Interviewer: Which surface does the binder cover? The target is a putative pterin-4-alpha-carbinolamine dehydratase from Pseudomonadota: MTDLIHQSCKPLASGTPALPDSNITTLLQQLHDDWSVQQQPPELLRSFRFKNYYQTMAFVNALAWIAHQEDHHPELEVSYNRCVVHFSTHSIGGISENDFICAAKTDALLATPTEQVKTES

The starting nanobody is: QVQLQESGGGLVQAGGSLRLSCAASGFTVSYKKMGWYRQAPGKEREFVAAIKGNGKTEYADSVKGRFTISRDNAKNTVYLQMNSLKPEDTAVYYCAAEEILTYGNYLYWGQGTQVTVSS

Backbone model:
Amino acid sequence: MTDLIHQSCKPLASGTPALPDSNITTLLQQLHDDWSVQQQPPELLRSFRFKNYYQTMAFVNALAWIAHQEDHHPELEVSYNRCVVHFSTHSIGGISENDFICAAKTDALLATPTEQVKTES
Amino acid sequence: QVQLQESGGGLVQAGGSLRLSCAASGFTVSYKKMGWYRQAPGKEREFVAAIKGNGKTEYADSVKGRFTISRDNAKNTVYLQMNSLKPEDTAVYYCAAEEILTYGNYLYWGQGTQVTVSS
């Protein structure tokens, strides 16, 4: 078992192959239920829903911070109460372990409000 | 091209069992949320069971303990094992795959297979 949230994204060596299907299936088991894989183009994605635009954009900004720290950035589709997050690794034309690392860290942003949000406020 | 083909339906006496199959092509079943839905005559299509990309399963209350959803990744096929069948389980059963789109999540449907449970 790999503890994805405690790993950091790594630069990929020249010629690194995209993850094979068996690895993708195994790594999906370590993520929230709502992640899926699109195959054309190859992407790891999840749709997030929120109460309002404020909460949506708060999530988007938190995710941007993770992406900055990891130097690995998703594509985002953002609307009033919904954000679709797309992770892929364009340098290898597919999905890498970095996509899964960032997805796991994204999942950690959404621990219940009682467990994460209520600590000080 | 995404295609879903259900099979295994038929006529069965109450208390009996059936196993439905959903063969998928054009995508990998372990990558997406897959589900079974059913529609009885004159009623709306209703959720029965789902298996998610991470392998976790979900069931409607009316079928818990009697129905089991599973998948065989090597055959790219999803199954619904239906035990202890009741006449109220009579319906057309549809396989579904979830698509995540910008403005909402949508289900892609198969053609359906008839299950008829006689008393």

Designer: It covers a helix, the following loop and neighboring strands. Every structure and binding effect here is computed, not measured. Numbering runs sequentially along each chain, without an antibody scheme.

Interviewer: Does S30R, in the binder's CDR1, help or hurt?

Designer: It hurts predicted binding badly. Serine hydrogen-bonds to T25 on the target helix, whereas the arginine candidate has no reliable pose. Space there may be tight.

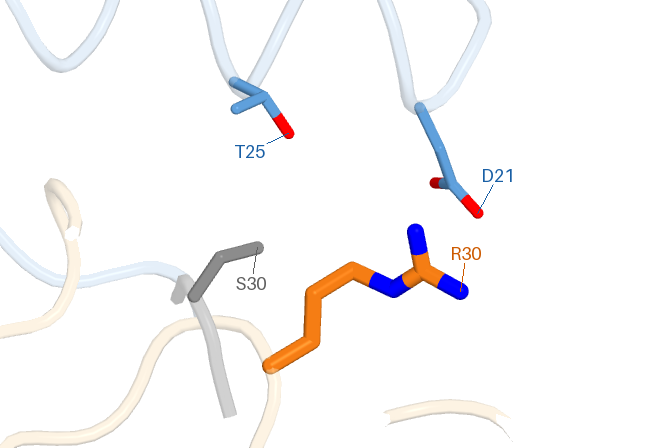
S30R is shown with the old side chain gray, the new one orange, and target D21 and T25 blue. Only one of the repeated predictions is pictured each time, with dashes for its possible hydrogen bonds; only those that persist from model to model count as bonds in the text.

Interviewer: Is it fair to say G26I/S30G outperforms the parent sequence, our best so far?

Designer: No, it is predicted to underperform. In CDR1, position 26 goes from no steady contact to grazing target Q39, while G30 loses the bond to target T25 and just brushes L28. That loss may matter, but neither swap is isolated.

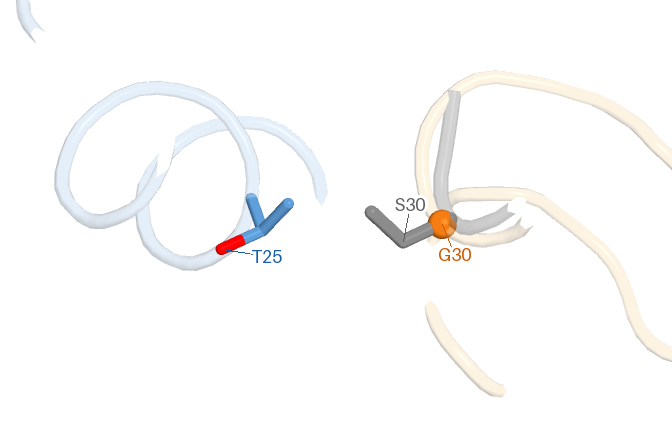
S30G is shown beside target T25.

Interviewer: Is N105D, in CDR3, predicted to bind better?

Designer: No, worse. A hydrogen bond to target R82 becomes a salt bridge. That looks favorable, so the contacts don't explain the decline.

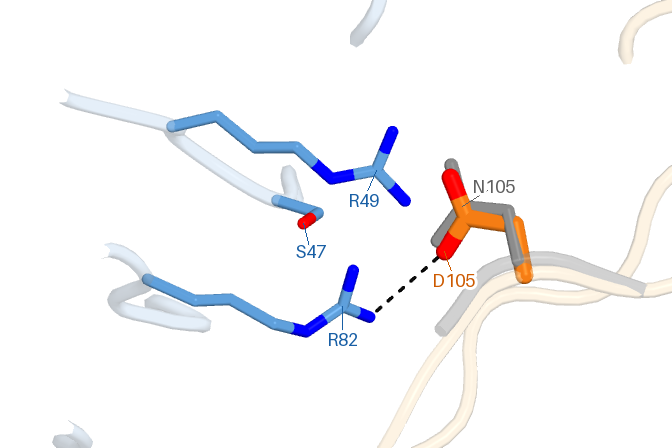
N105D is shown with target S47, R49 and R82.

Interviewer: Does Y31D retain, exceed or fall short of the parent sequence's binding?

Designer: It falls far short in the prediction. This CDR1 tyrosine lies against target D21, I24, V37 and Q39, hydrogen-bonds to D21 and pairs backbones with V37. Aspartate yields no dependable pose, plausibly because it removes the ring and puts negative charge near target D21.

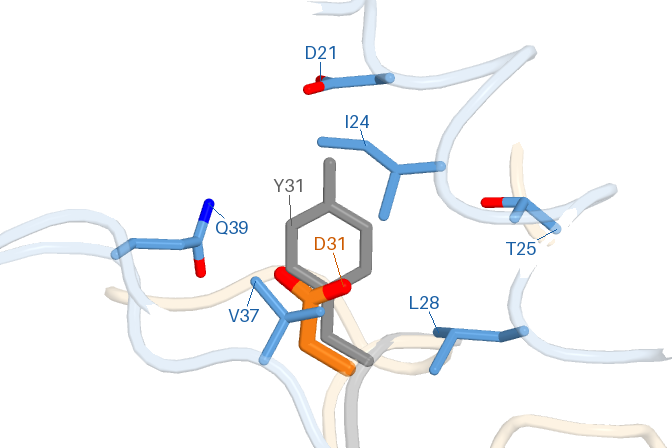
Y31D is overlaid on the earlier pose, near target D21, I24 and V37.

Interviewer: Does Y31V help or hurt?

Designer: It hurts modelled binding greatly. Tyrosine's contacts give way to an uncertain placement. Valine is hydrophobic but probably too short to span target I24, V37 and Q39.

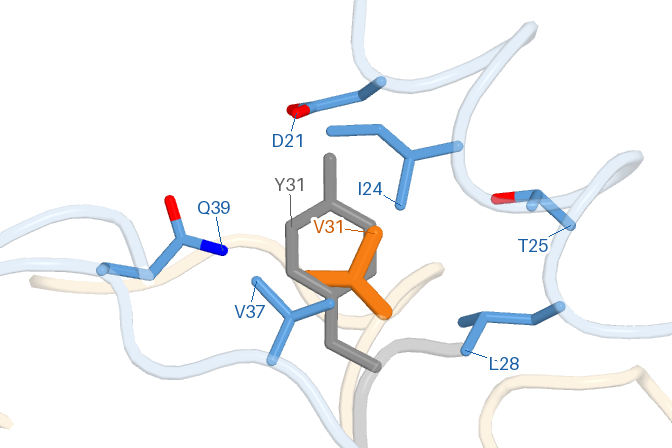
Y31V is shown with target I24, V37 and Q39.

Interviewer: Would you say S30T outperforms the parent sequence?

Designer: No, its expected binding is far weaker. Threonine keeps a hydroxyl like the one that bonds to target T25, yet no convincing pose emerges. Even an added methyl may crowd this spot.

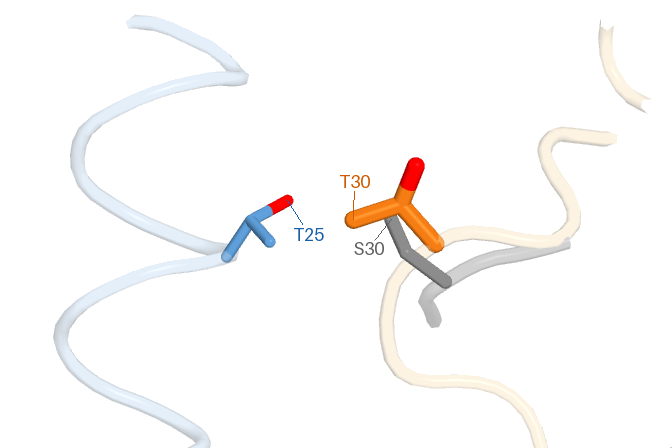
S30T is overlaid on the earlier pose beside target T25.

Interviewer: Is I100F predicted to be the better binder?

Designer: No, much worse. This CDR3 isoleucine rests on the target strands at L45, R46 and V84. The phenylalanine candidate cannot be placed reliably, suggesting the patch suits a smaller, aliphatic shape.

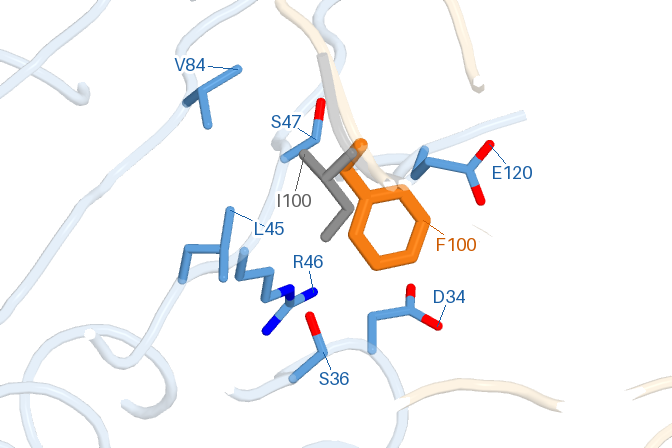
I100F is shown with target L45, R46 and V84.

Interviewer: Does L101G match, exceed or trail the parent sequence?

Designer: It exceeds it in predicted binding and is carried forward. Both residues hydrogen-bond to target R82 through their backbone, so the contacts don't explain the gain. Glycine might let CDR3 bend with less strain.

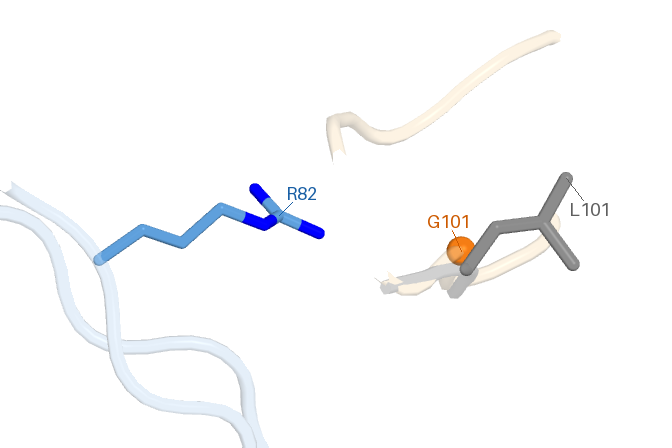
L101G is shown beside target R82.

Interviewer: Does adding Y31W help or hurt?

Designer: Neither; predicted binding is similar, so tyrosine stays. Tryptophan keeps the packing and backbone pairing, reaches target L28, and hydrogen-bonds to T25 instead of D21. However, binder S30 loses its bond to target T25, and binder N54 its bond to the target L31 backbone, perhaps cancelling the gains.

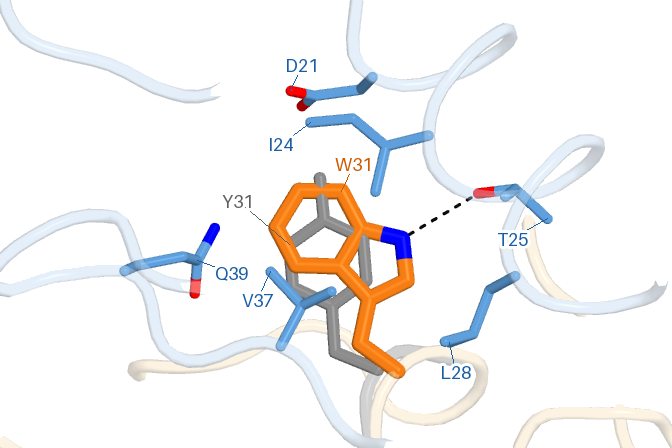
Y31W is shown with target D21, T25, L28 and V37.

Interviewer: Is it accurate that T28V outperforms the parent sequence?

Designer: No, it is predicted to be on par and isn't kept. This CDR1 position loses its side-chain hydrogen bond to target Q39 but keeps the backbone one, so the hydroxyl seems dispensable.

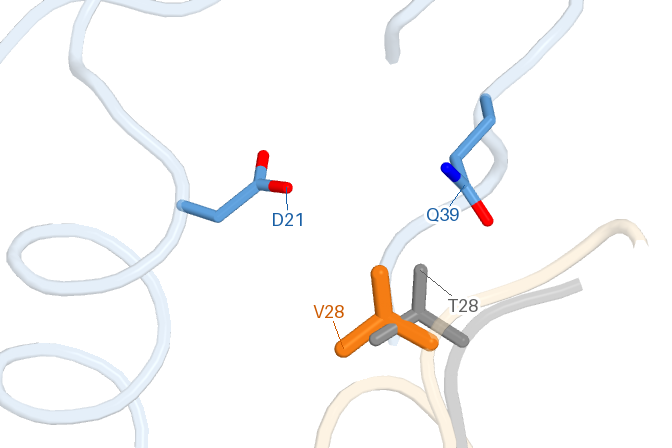
T28V is shown with target D21 and Q39.

Interviewer: Is G53P, in CDR2, predicted to bind better?

Designer: Yes, and it joins L101G in the parent sequence. Glycine only grazes target L28, while proline settles against L28, W35 and S36. Its ring probably fills spare space and may also stiffen the loop.

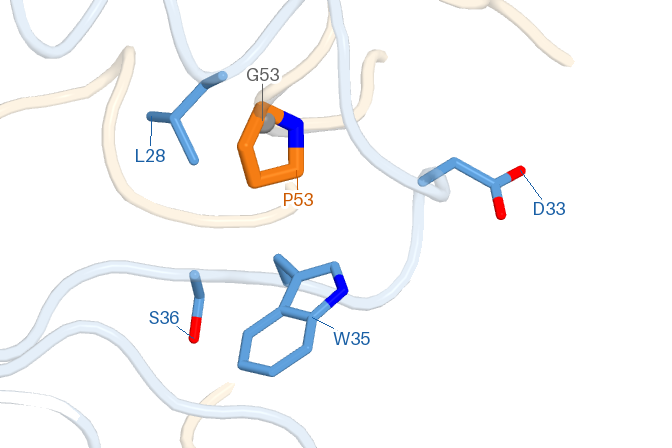
G53P is shown with target L28, W35 and S36.

Interviewer: Does I100E retain that binding, exceed it or fall short?

Designer: It is predicted to fall far short. Glutamate still meets target L45 and V84 and gains a salt bridge to R82, but loses the packing against R46. Binder T102 also loses its hydrogen bond to target E77. The ion pair probably cannot repay the cost of putting charge on a hydrophobic patch.

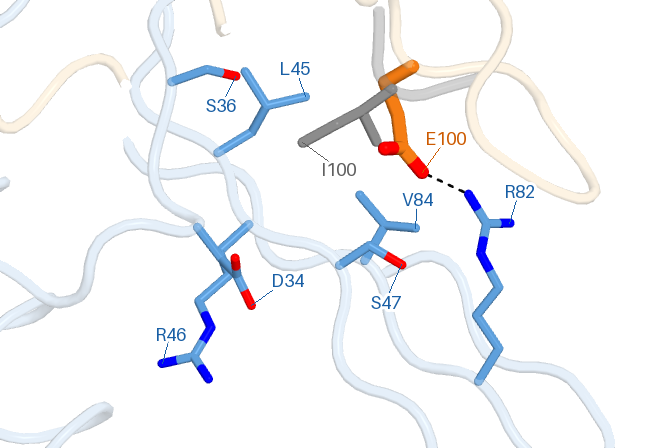
I100E is shown with target L45, R46, R82 and V84.

Interviewer: Does Y31A/K32S help or hurt?

Designer: It hurts computed binding severely. The swaps remove CDR1's ring at 31 and a lysine that hydrogen-bonds to the target V37 backbone, leaving no trustworthy pose. Earlier candidates make the ring a suspect, but lysine's share is unknown.

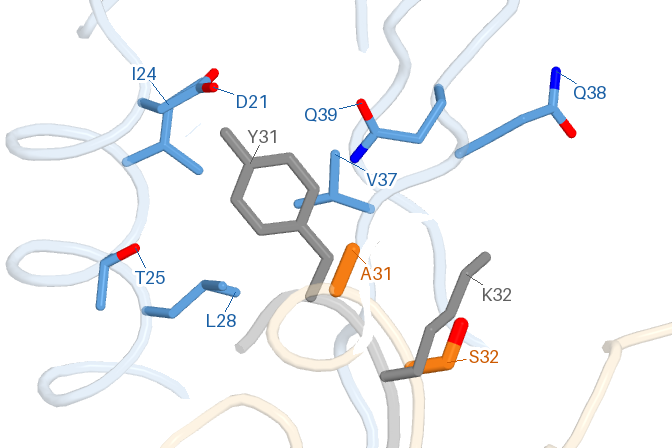
Y31A/K32S is shown with target I24, V37, Q38 and Q39.

Interviewer: Can we say S30L/P53D outperforms the parent sequence?

Designer: No, it is predicted to underperform by a wide margin. Serine touches and bonds to target T25, and proline covers target L28, W35 and S36; with both replaced, the placement is unresolved. Leucine may crowd the helix and aspartate may suit the nonpolar surface poorly, but their effects can't be separated.

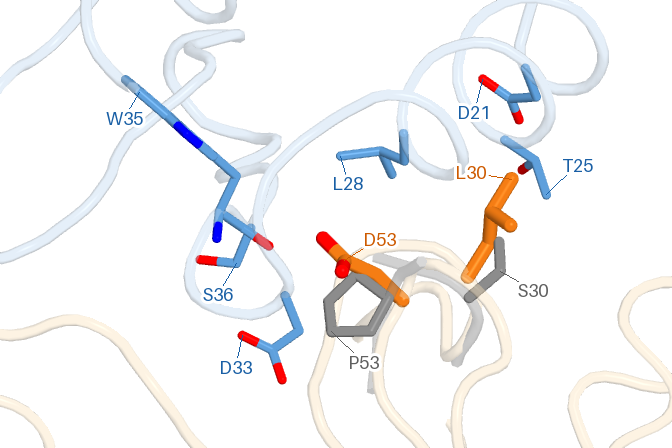
S30L/P53D is overlaid on the earlier pose, near target T25, L28, W35 and S36.

Interviewer: Is Y31F/K52R predicted to be the better binder?

Designer: Yes, and both swaps are kept. Phenylalanine gives up the hydrogen bond to target D21, preserves the packing and backbone pairing, and adds target L28. In CDR2, arginine still lies against target D33, but trades lysine's salt bridge there for one with D34 and a hydrogen bond to the D33 backbone. Binder K56 also gains packing against target D33. Either swap, or both, could supply the benefit.

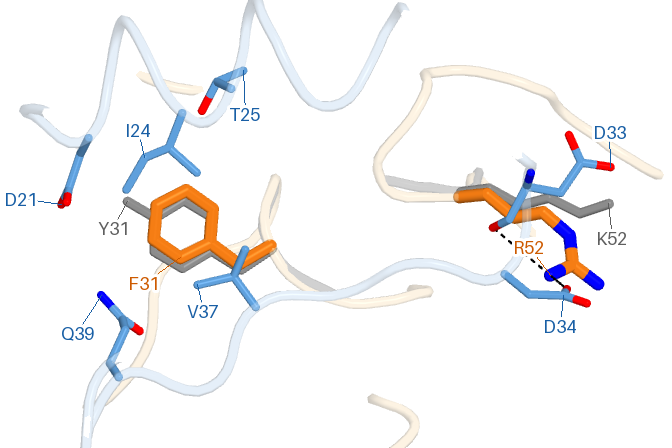
Y31F/K52R is shown with target D21, I24, D33, D34 and V37.

Interviewer: Does T28I retain, exceed or fall short of the parent sequence's binding?

Designer: It retains about the same predicted binding, so threonine stays. Isoleucine keeps the backbone bond to target Q39 and exchanges the side-chain bond for packing against D21 and Q39, apparently an even trade.

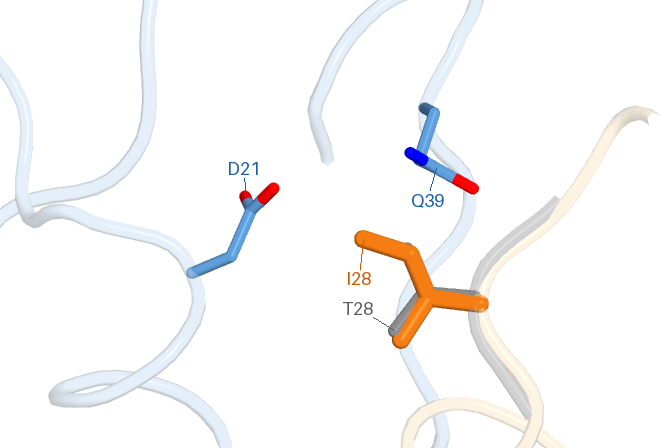
T28I is shown with target D21 and Q39.

Interviewer: Which candidate is best overall?

Designer: Y31F/K52R/G53P/L101G, which has a confidently modelled interface and is predicted to bind far better than the start: QVQLQESGGGLVQAGGSLRLSCAASGFTVSFKKMGWYRQAPGKEREFVAAIRPNGKTEYADSVKGRFTISRDNAKNTVYLQMNSLKPEDTAVYYCAAEEIGTYGNYLYWGQGTQVTVSS

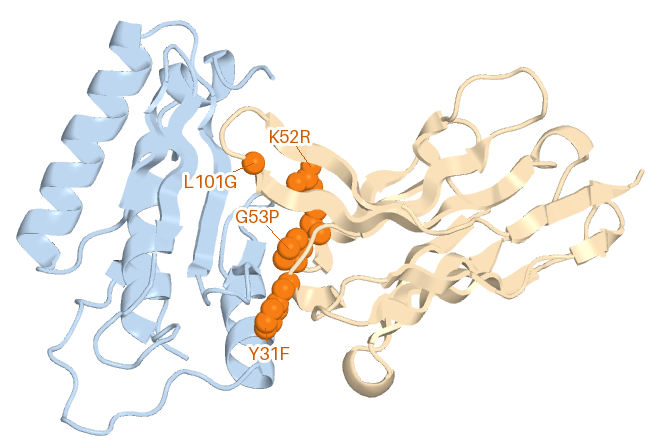
The final complex shows the target in pale blue and the binder in pale orange, with side chains changed from the start as orange spheres.

Interviewer: What does this target want from a binder?

Designer: In CDR1, the predictions favor an aromatic ring at 31, against target I24, L28 and V37, and a small serine at 30, bonding to target T25. Binder position 28 is tolerant, with threonine, valine and isoleucine all making the backbone bond to target Q39.

In CDR2, they favor proline at 53 against target L28, and positive side chains facing target D33 and D34, though R52 is supported only alongside F31. In CDR3, they favor isoleucine at 100 over target L45 and V84, glycine at 101 and asparagine at 105, with hydrogen bonds to target E77 and R82 intact.

They argue against enlarging binder position 30, removing the ring at 31, phenylalanine or glutamate at 100, and aspartate at 105. A new salt bridge alone is no reason to keep a swap: both candidates that gain one to target R82 are predicted to bind worse.